Nanobody design against an anti-sigma factor antagonist

The target is an anti-sigma factor antagonist from Fusobacteriia.

Target sequence: MKVSYSEDKKKKVTIVKIDGEVDVYTSISLKKELNKLLEDNKNRLLINLEKVSYMDSSGLGVLVAMLKKSRKEKGNLKITNLTESIRKIFELTRLNKFFEIFNTEAEGLKSFD

Starting nanobody, numbered sequentially rather than by an antibody scheme: QVQLQESGGGLVQAGGSLRLSCAASGTFFRVIFQGWYRQAPGKERELVAGIIDIWIPLYADSVKGRFTISRDNAKNTVYLQMNSLKPEDTAVYYCAVTILKNVRRWGFKAYWGQGTQVTVSS

Every complex described here is a computed model, and every binding outcome is a prediction rather than a measurement.

1. What does L58N, in the binder's CDR2, do to the starting design? Predicted affinity falls, so the start remains the incumbent, the best design so far. Binder L58 rests against target V64, L95 and F98, whereas the variant cannot be placed reliably on the target. A polar amide is probably a poor partner for this hydrophobic patch.

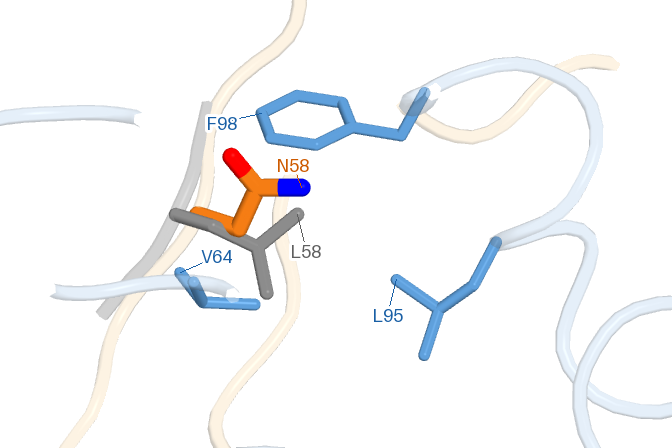
L58N overlaid on the earlier pose near target V64, L95 and F98, with the old side chain gray, the new one orange and target residues blue. Each close-up shows one of several predicted models, with close polar atoms joined by dashes; the text counts only contacts that most of the models share.

2. How does I32L in CDR1 fare? It outperforms the start in silico and becomes the incumbent. Isoleucine only grazes target S57 and I89, while leucine packs against target D56 and I89, and binder D53 gains contact with target S58. Moving the side chain's branch point may let the same nonpolar bulk fit more closely.

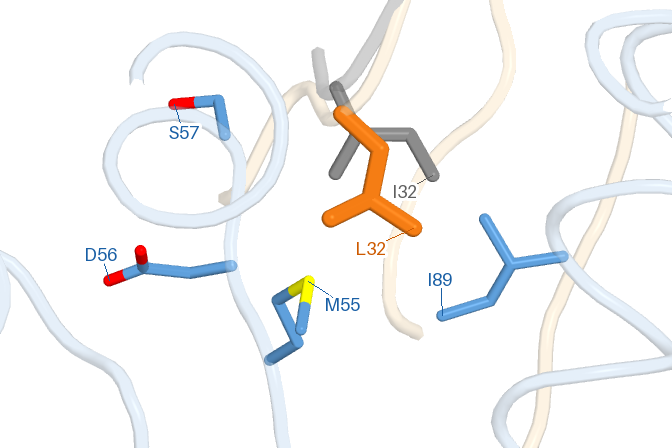
I32L beside target M55, D56, S57 and I89.

3. What follows from A110V in CDR3? Predicted affinity is about the same, and alanine stays. Alanine sits against target L92, which valine only brushes. Binder F108 picks up target L92, but binder I52 and D53 lose their packing with target L95 and S58, respectively, so gains and losses may cancel.

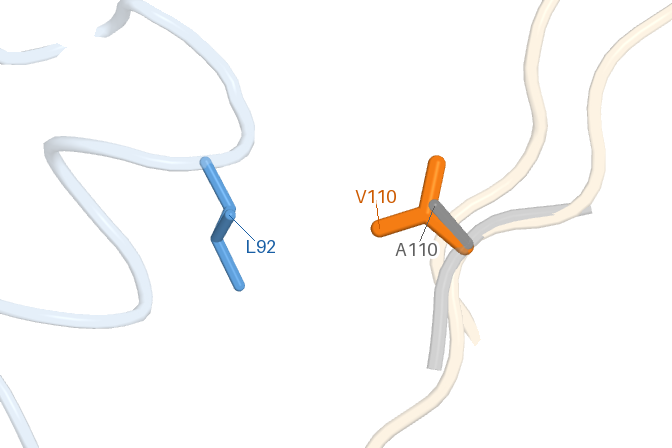
A110V beside target L92.

4. What is the effect of I52D in CDR2? Predicted affinity falls sharply, and the incumbent stands. Binder I52 lies across target S57, L60, V64 and L95; with aspartate, no dependable binding arrangement emerges. Burying a charge against this largely nonpolar surface is likely to be costly.

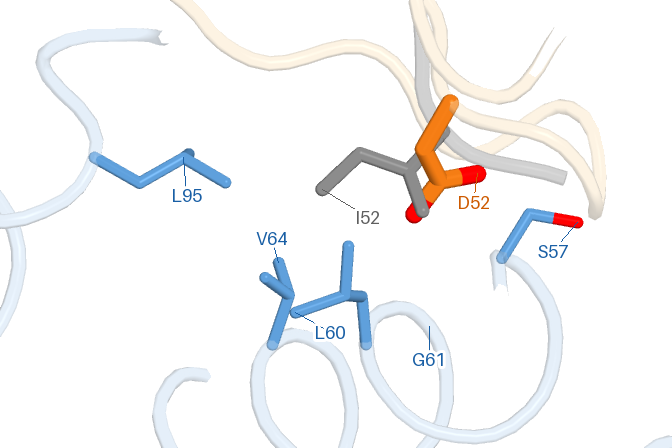
I52D overlaid on the earlier pose, with target S57, L60, G61, V64 and L95.

5. How does Y59P in CDR2 compare with the incumbent? It underperforms by a wide margin in silico and is dropped. Binder Y59 only skims target F98, yet the variant has no well-defined placement. That faint contact hardly explains the result; proline may instead distort the backbone next to binder L58.

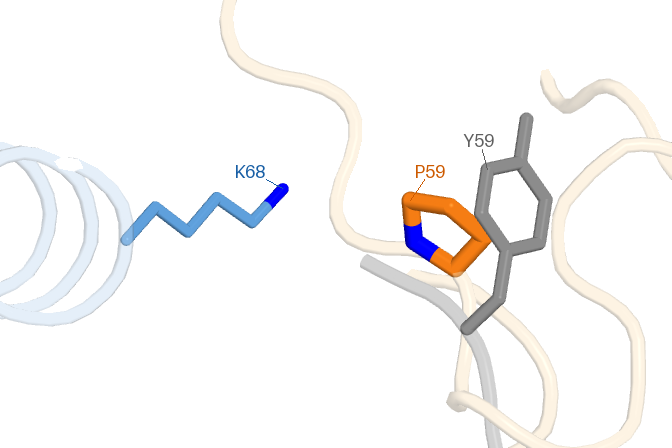
Y59P with target K68.

6. What happens with F33N in CDR1? The predicted effect is strongly negative, so phenylalanine stays. Its ring presses on target T93 and L95, and with asparagine the modeled complex becomes uncertain. A small polar side chain presumably cannot replace that broad nonpolar face.

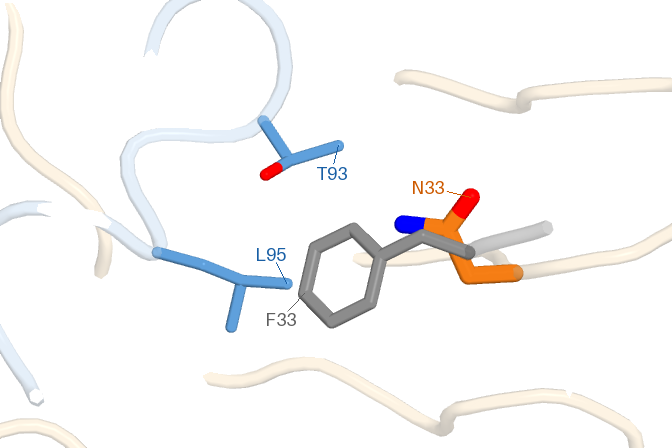
F33N overlaid on the earlier pose, with target T93 and L95.

7. Where does F108A in CDR3 lead? Predicted affinity rises, and the mutation is carried forward. Phenylalanine packs against target I89, whereas alanine lightly touches target I89 and L92. Binder D53 also loses target S58, and binder A110 loses target L92. These thinner contacts do not explain the gain, though the ring may have been awkward to accommodate.

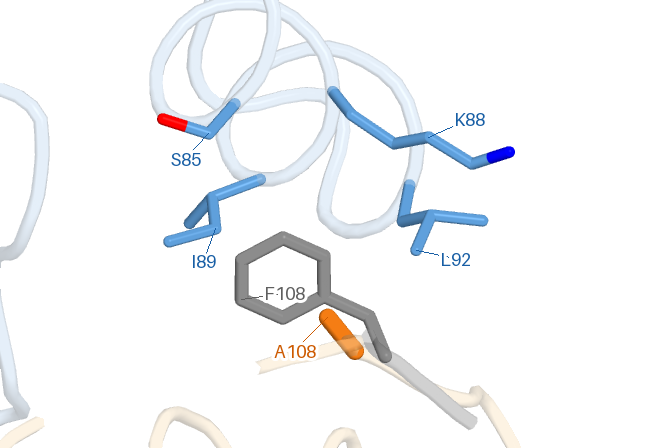
F108A with target S85, K88, I89 and L92.

8. What does W106K in CDR3 do? The predicted effect is neutral, and the incumbent is unchanged. Tryptophan hydrogen-bonds to target S85 and leans on target S85 and I89, while lysine finds no lasting partner. The tryptophan's contacts therefore seem to add little net benefit.

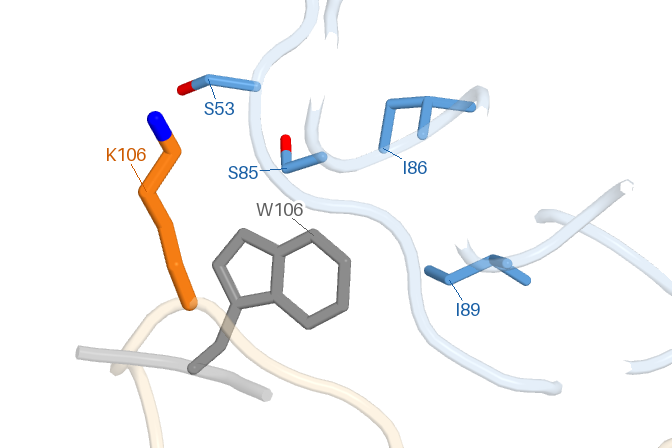
W106K with target S53, S85, I86 and I89.

9. How does the design respond to L32T in CDR1? Predicted affinity falls, and leucine is retained. In the incumbent it contacts target D56, S57, L60 and I89, but threonine scarcely reaches target S57. Elsewhere, binder L100 shifts from target Y54 to S57, among other gains and losses. Threonine is probably too short and polar to fill this site.

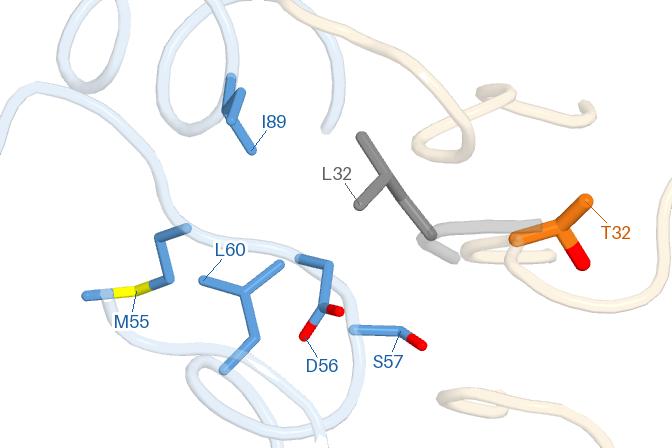
L32T with target M55, D56, S57, L60 and I89.

10. What comes of Y59R in CDR2? It underperforms the incumbent in silico and is set aside. Both side chains merely graze target F98, and binder I52 gains target G61, so the contacts offer no clear cause. Taken with Y59P, the result suggests that tyrosine supports the binder's local structure.

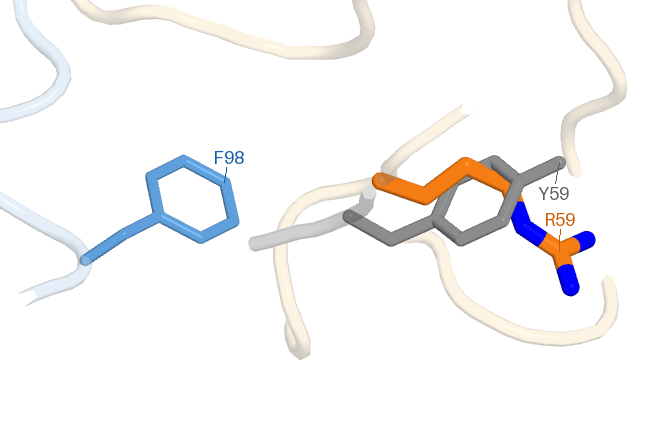
Y59R beside target F98.

11. How does R30H in CDR1 turn out? Predicted affinity holds roughly steady, and arginine stays. Its hydrogen bond to target Y54 disappears, and histidine makes no persistent contact. Water may compete for that bond, leaving it worth little.

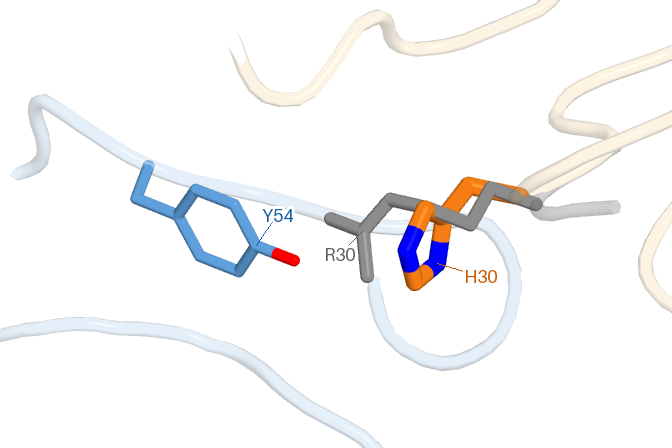
R30H beside target Y54.

12. What is the result of P57T in CDR2? Predicted affinity rises sharply, giving a new incumbent. Proline and threonine both hydrogen-bond through their backbone to target K68. The gains lie nearby, where binder I52 now meets target G61 and binder I56 meets target V64. Releasing proline's constraint may let the loop settle against the target helix.

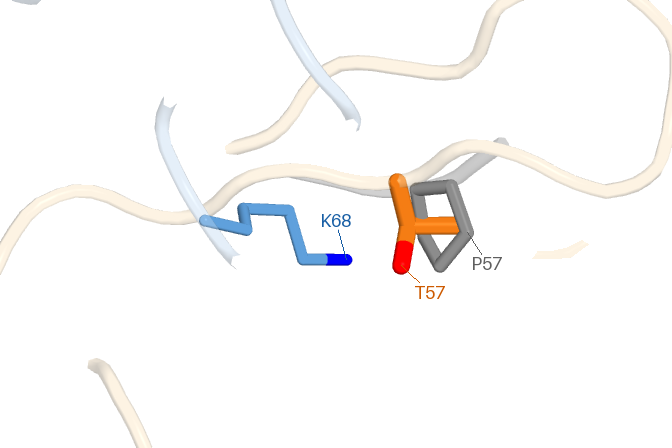
P57T beside target K68.

13. How does I56K in CDR2 perform? The predicted effect is strongly negative, and isoleucine is kept. Isoleucine covers target G61 and V64, of which lysine keeps only G61. Binder D53 loses its hydrogen bond to target S57, although binder L32 gains packing there. A flexible, charged side chain seems ill suited to this nonpolar stretch of helix.

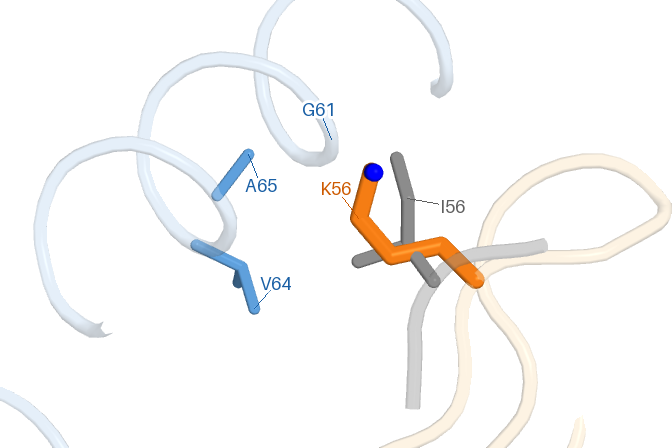
I56K with target G61, V64 and A65.

14. What does F33N+L100F+A108G, spanning CDR1 and CDR3, do? It greatly underperforms in silico, and none of it is kept. In the incumbent, binder F33 contacts target T93 and L95, binder L100 contacts target Y54 and D56, and binder A108 brushes target I89 and L92. The variant has no trustworthy placement. F33N was damaging alone and could account for this, leaving the other mutations' effects unknown.

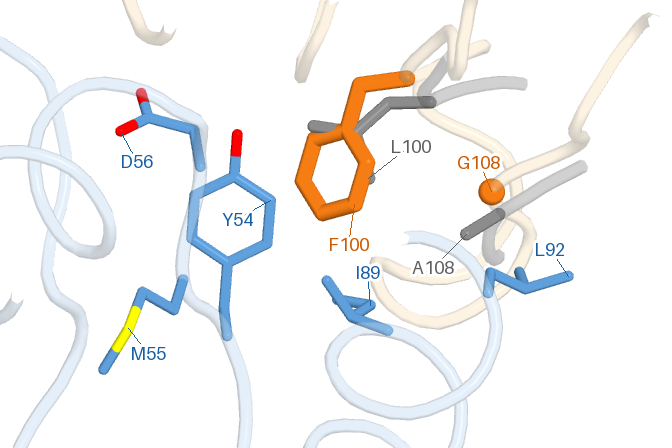
L100F+A108G with target Y54, M55, D56, I89 and L92.

15. What about V103I in CDR3? It roughly matches the incumbent in silico and is not adopted. Neither side chain engages the target consistently, which may be why the extra carbon matters little. Elsewhere, binder F33 gains target L60 while binder W106 loses target S85.

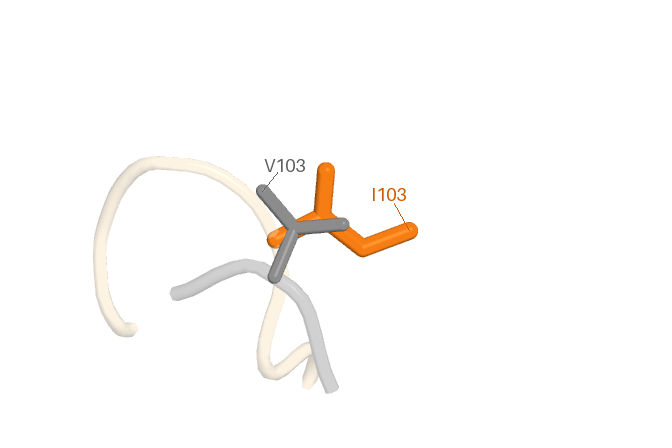
V103I, with no target residue near enough to draw.

16. How does L32I+I54G+W106Q, with a mutation in each CDR, fare? The predicted effect is positive, and this variant becomes the incumbent. Where binder W106 rested only on target S85, glutamine lies against target Y54, S85 and I89 and hydrogen-bonds to the backbone of target M55. Binder V103 also gains target Y54. Binder position 32 keeps target D56 and I89 while trading L60 for S57, and binder position 54 has no stable contact before or after. Glutamine's amide plausibly suits the target loop's backbone, but this trial cannot credit any single mutation.

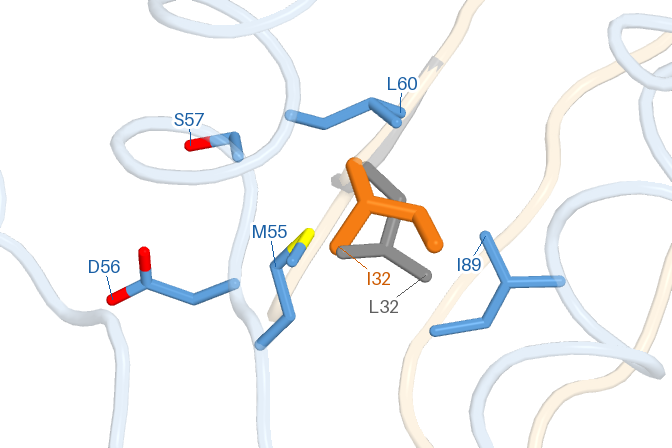
L32I with target M55, D56, S57, L60 and I89.

17. What happens with V31F+I32A+L58F, across CDR1 and CDR2? Predicted affinity falls steeply, and the incumbent stands. Binder position 31 only skims target S57 either way. At binder position 32, alanine gives up packing against target D56, S57 and I89, retaining just a faint touch on S57. Binder F58 adds target V64 to L95 and F98. In CDR3, binder L100 moves from target Y54 to S57 and L60, binder Q106 loses target Y54 and its bond to target M55, and binder R104 gains a salt bridge with target E21. Lost bulk at binder position 32 would fit the L32T result, but the mutations are not tested separately.

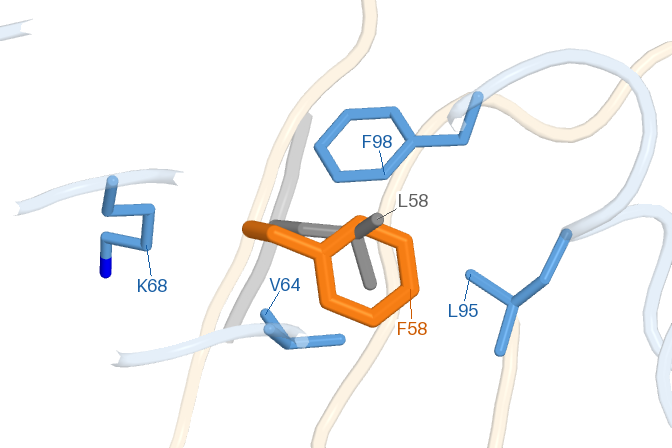
L58F with target V64, K68, L95 and F98.

The best design overall comes from trial 16. It carries I54G+P57T+W106Q+F108A, with binder position 32 back at its original isoleucine. It far outperforms the start in silico, and its interface is modeled with confidence.

Final sequence: QVQLQESGGGLVQAGGSLRLSCAASGTFFRVIFQGWYRQAPGKERELVAGIIDGWITLYADSVKGRFTISRDNAKNTVYLQMNSLKPEDTAVYYCAVTILKNVRRQGAKAYWGQGTQVTVSS

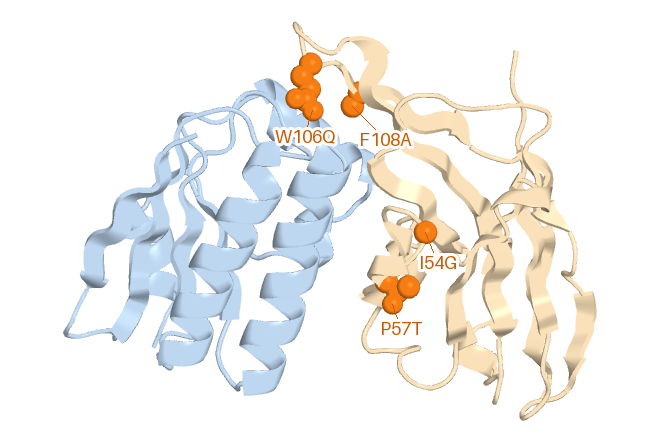
The final complex, with the target pale blue, the binder pale orange and side chains that differ from the start as orange spheres.

Against this target, the predictions favor hydrophobic side chains laid across its helices. Binder F33 covers target L60, T93 and L95, binder I52 and I56 share target G61 and V64, and binder L58 meets target L95 and F98. Binder position 32 does best with leucine or isoleucine, which can reach target D56 and I89. Framework residues Y37 and L47 of the binder extend the interface around target R94, although no trial tests them.

Hydrogen bonds surround this core in the model, linking binder Y37 to the target T93 backbone, binder D53 to target S57, the binder T57 backbone to target K68, and binder Q106 to the target M55 backbone. Within the binder, the predictions prefer threonine to proline at 57, alanine to phenylalanine at 108, and tyrosine to either replacement tried at 59. Binder G54 and Q106 are supported only as part of a combination.

The changes to avoid, by these predictions, are charges at binder positions 52 and 56, asparagine at 33 or 58, a small side chain at 32, and proline or arginine at 59. Contacts alone are an imperfect guide, since those of binder R30 and W106 can be lost with little change in predicted affinity.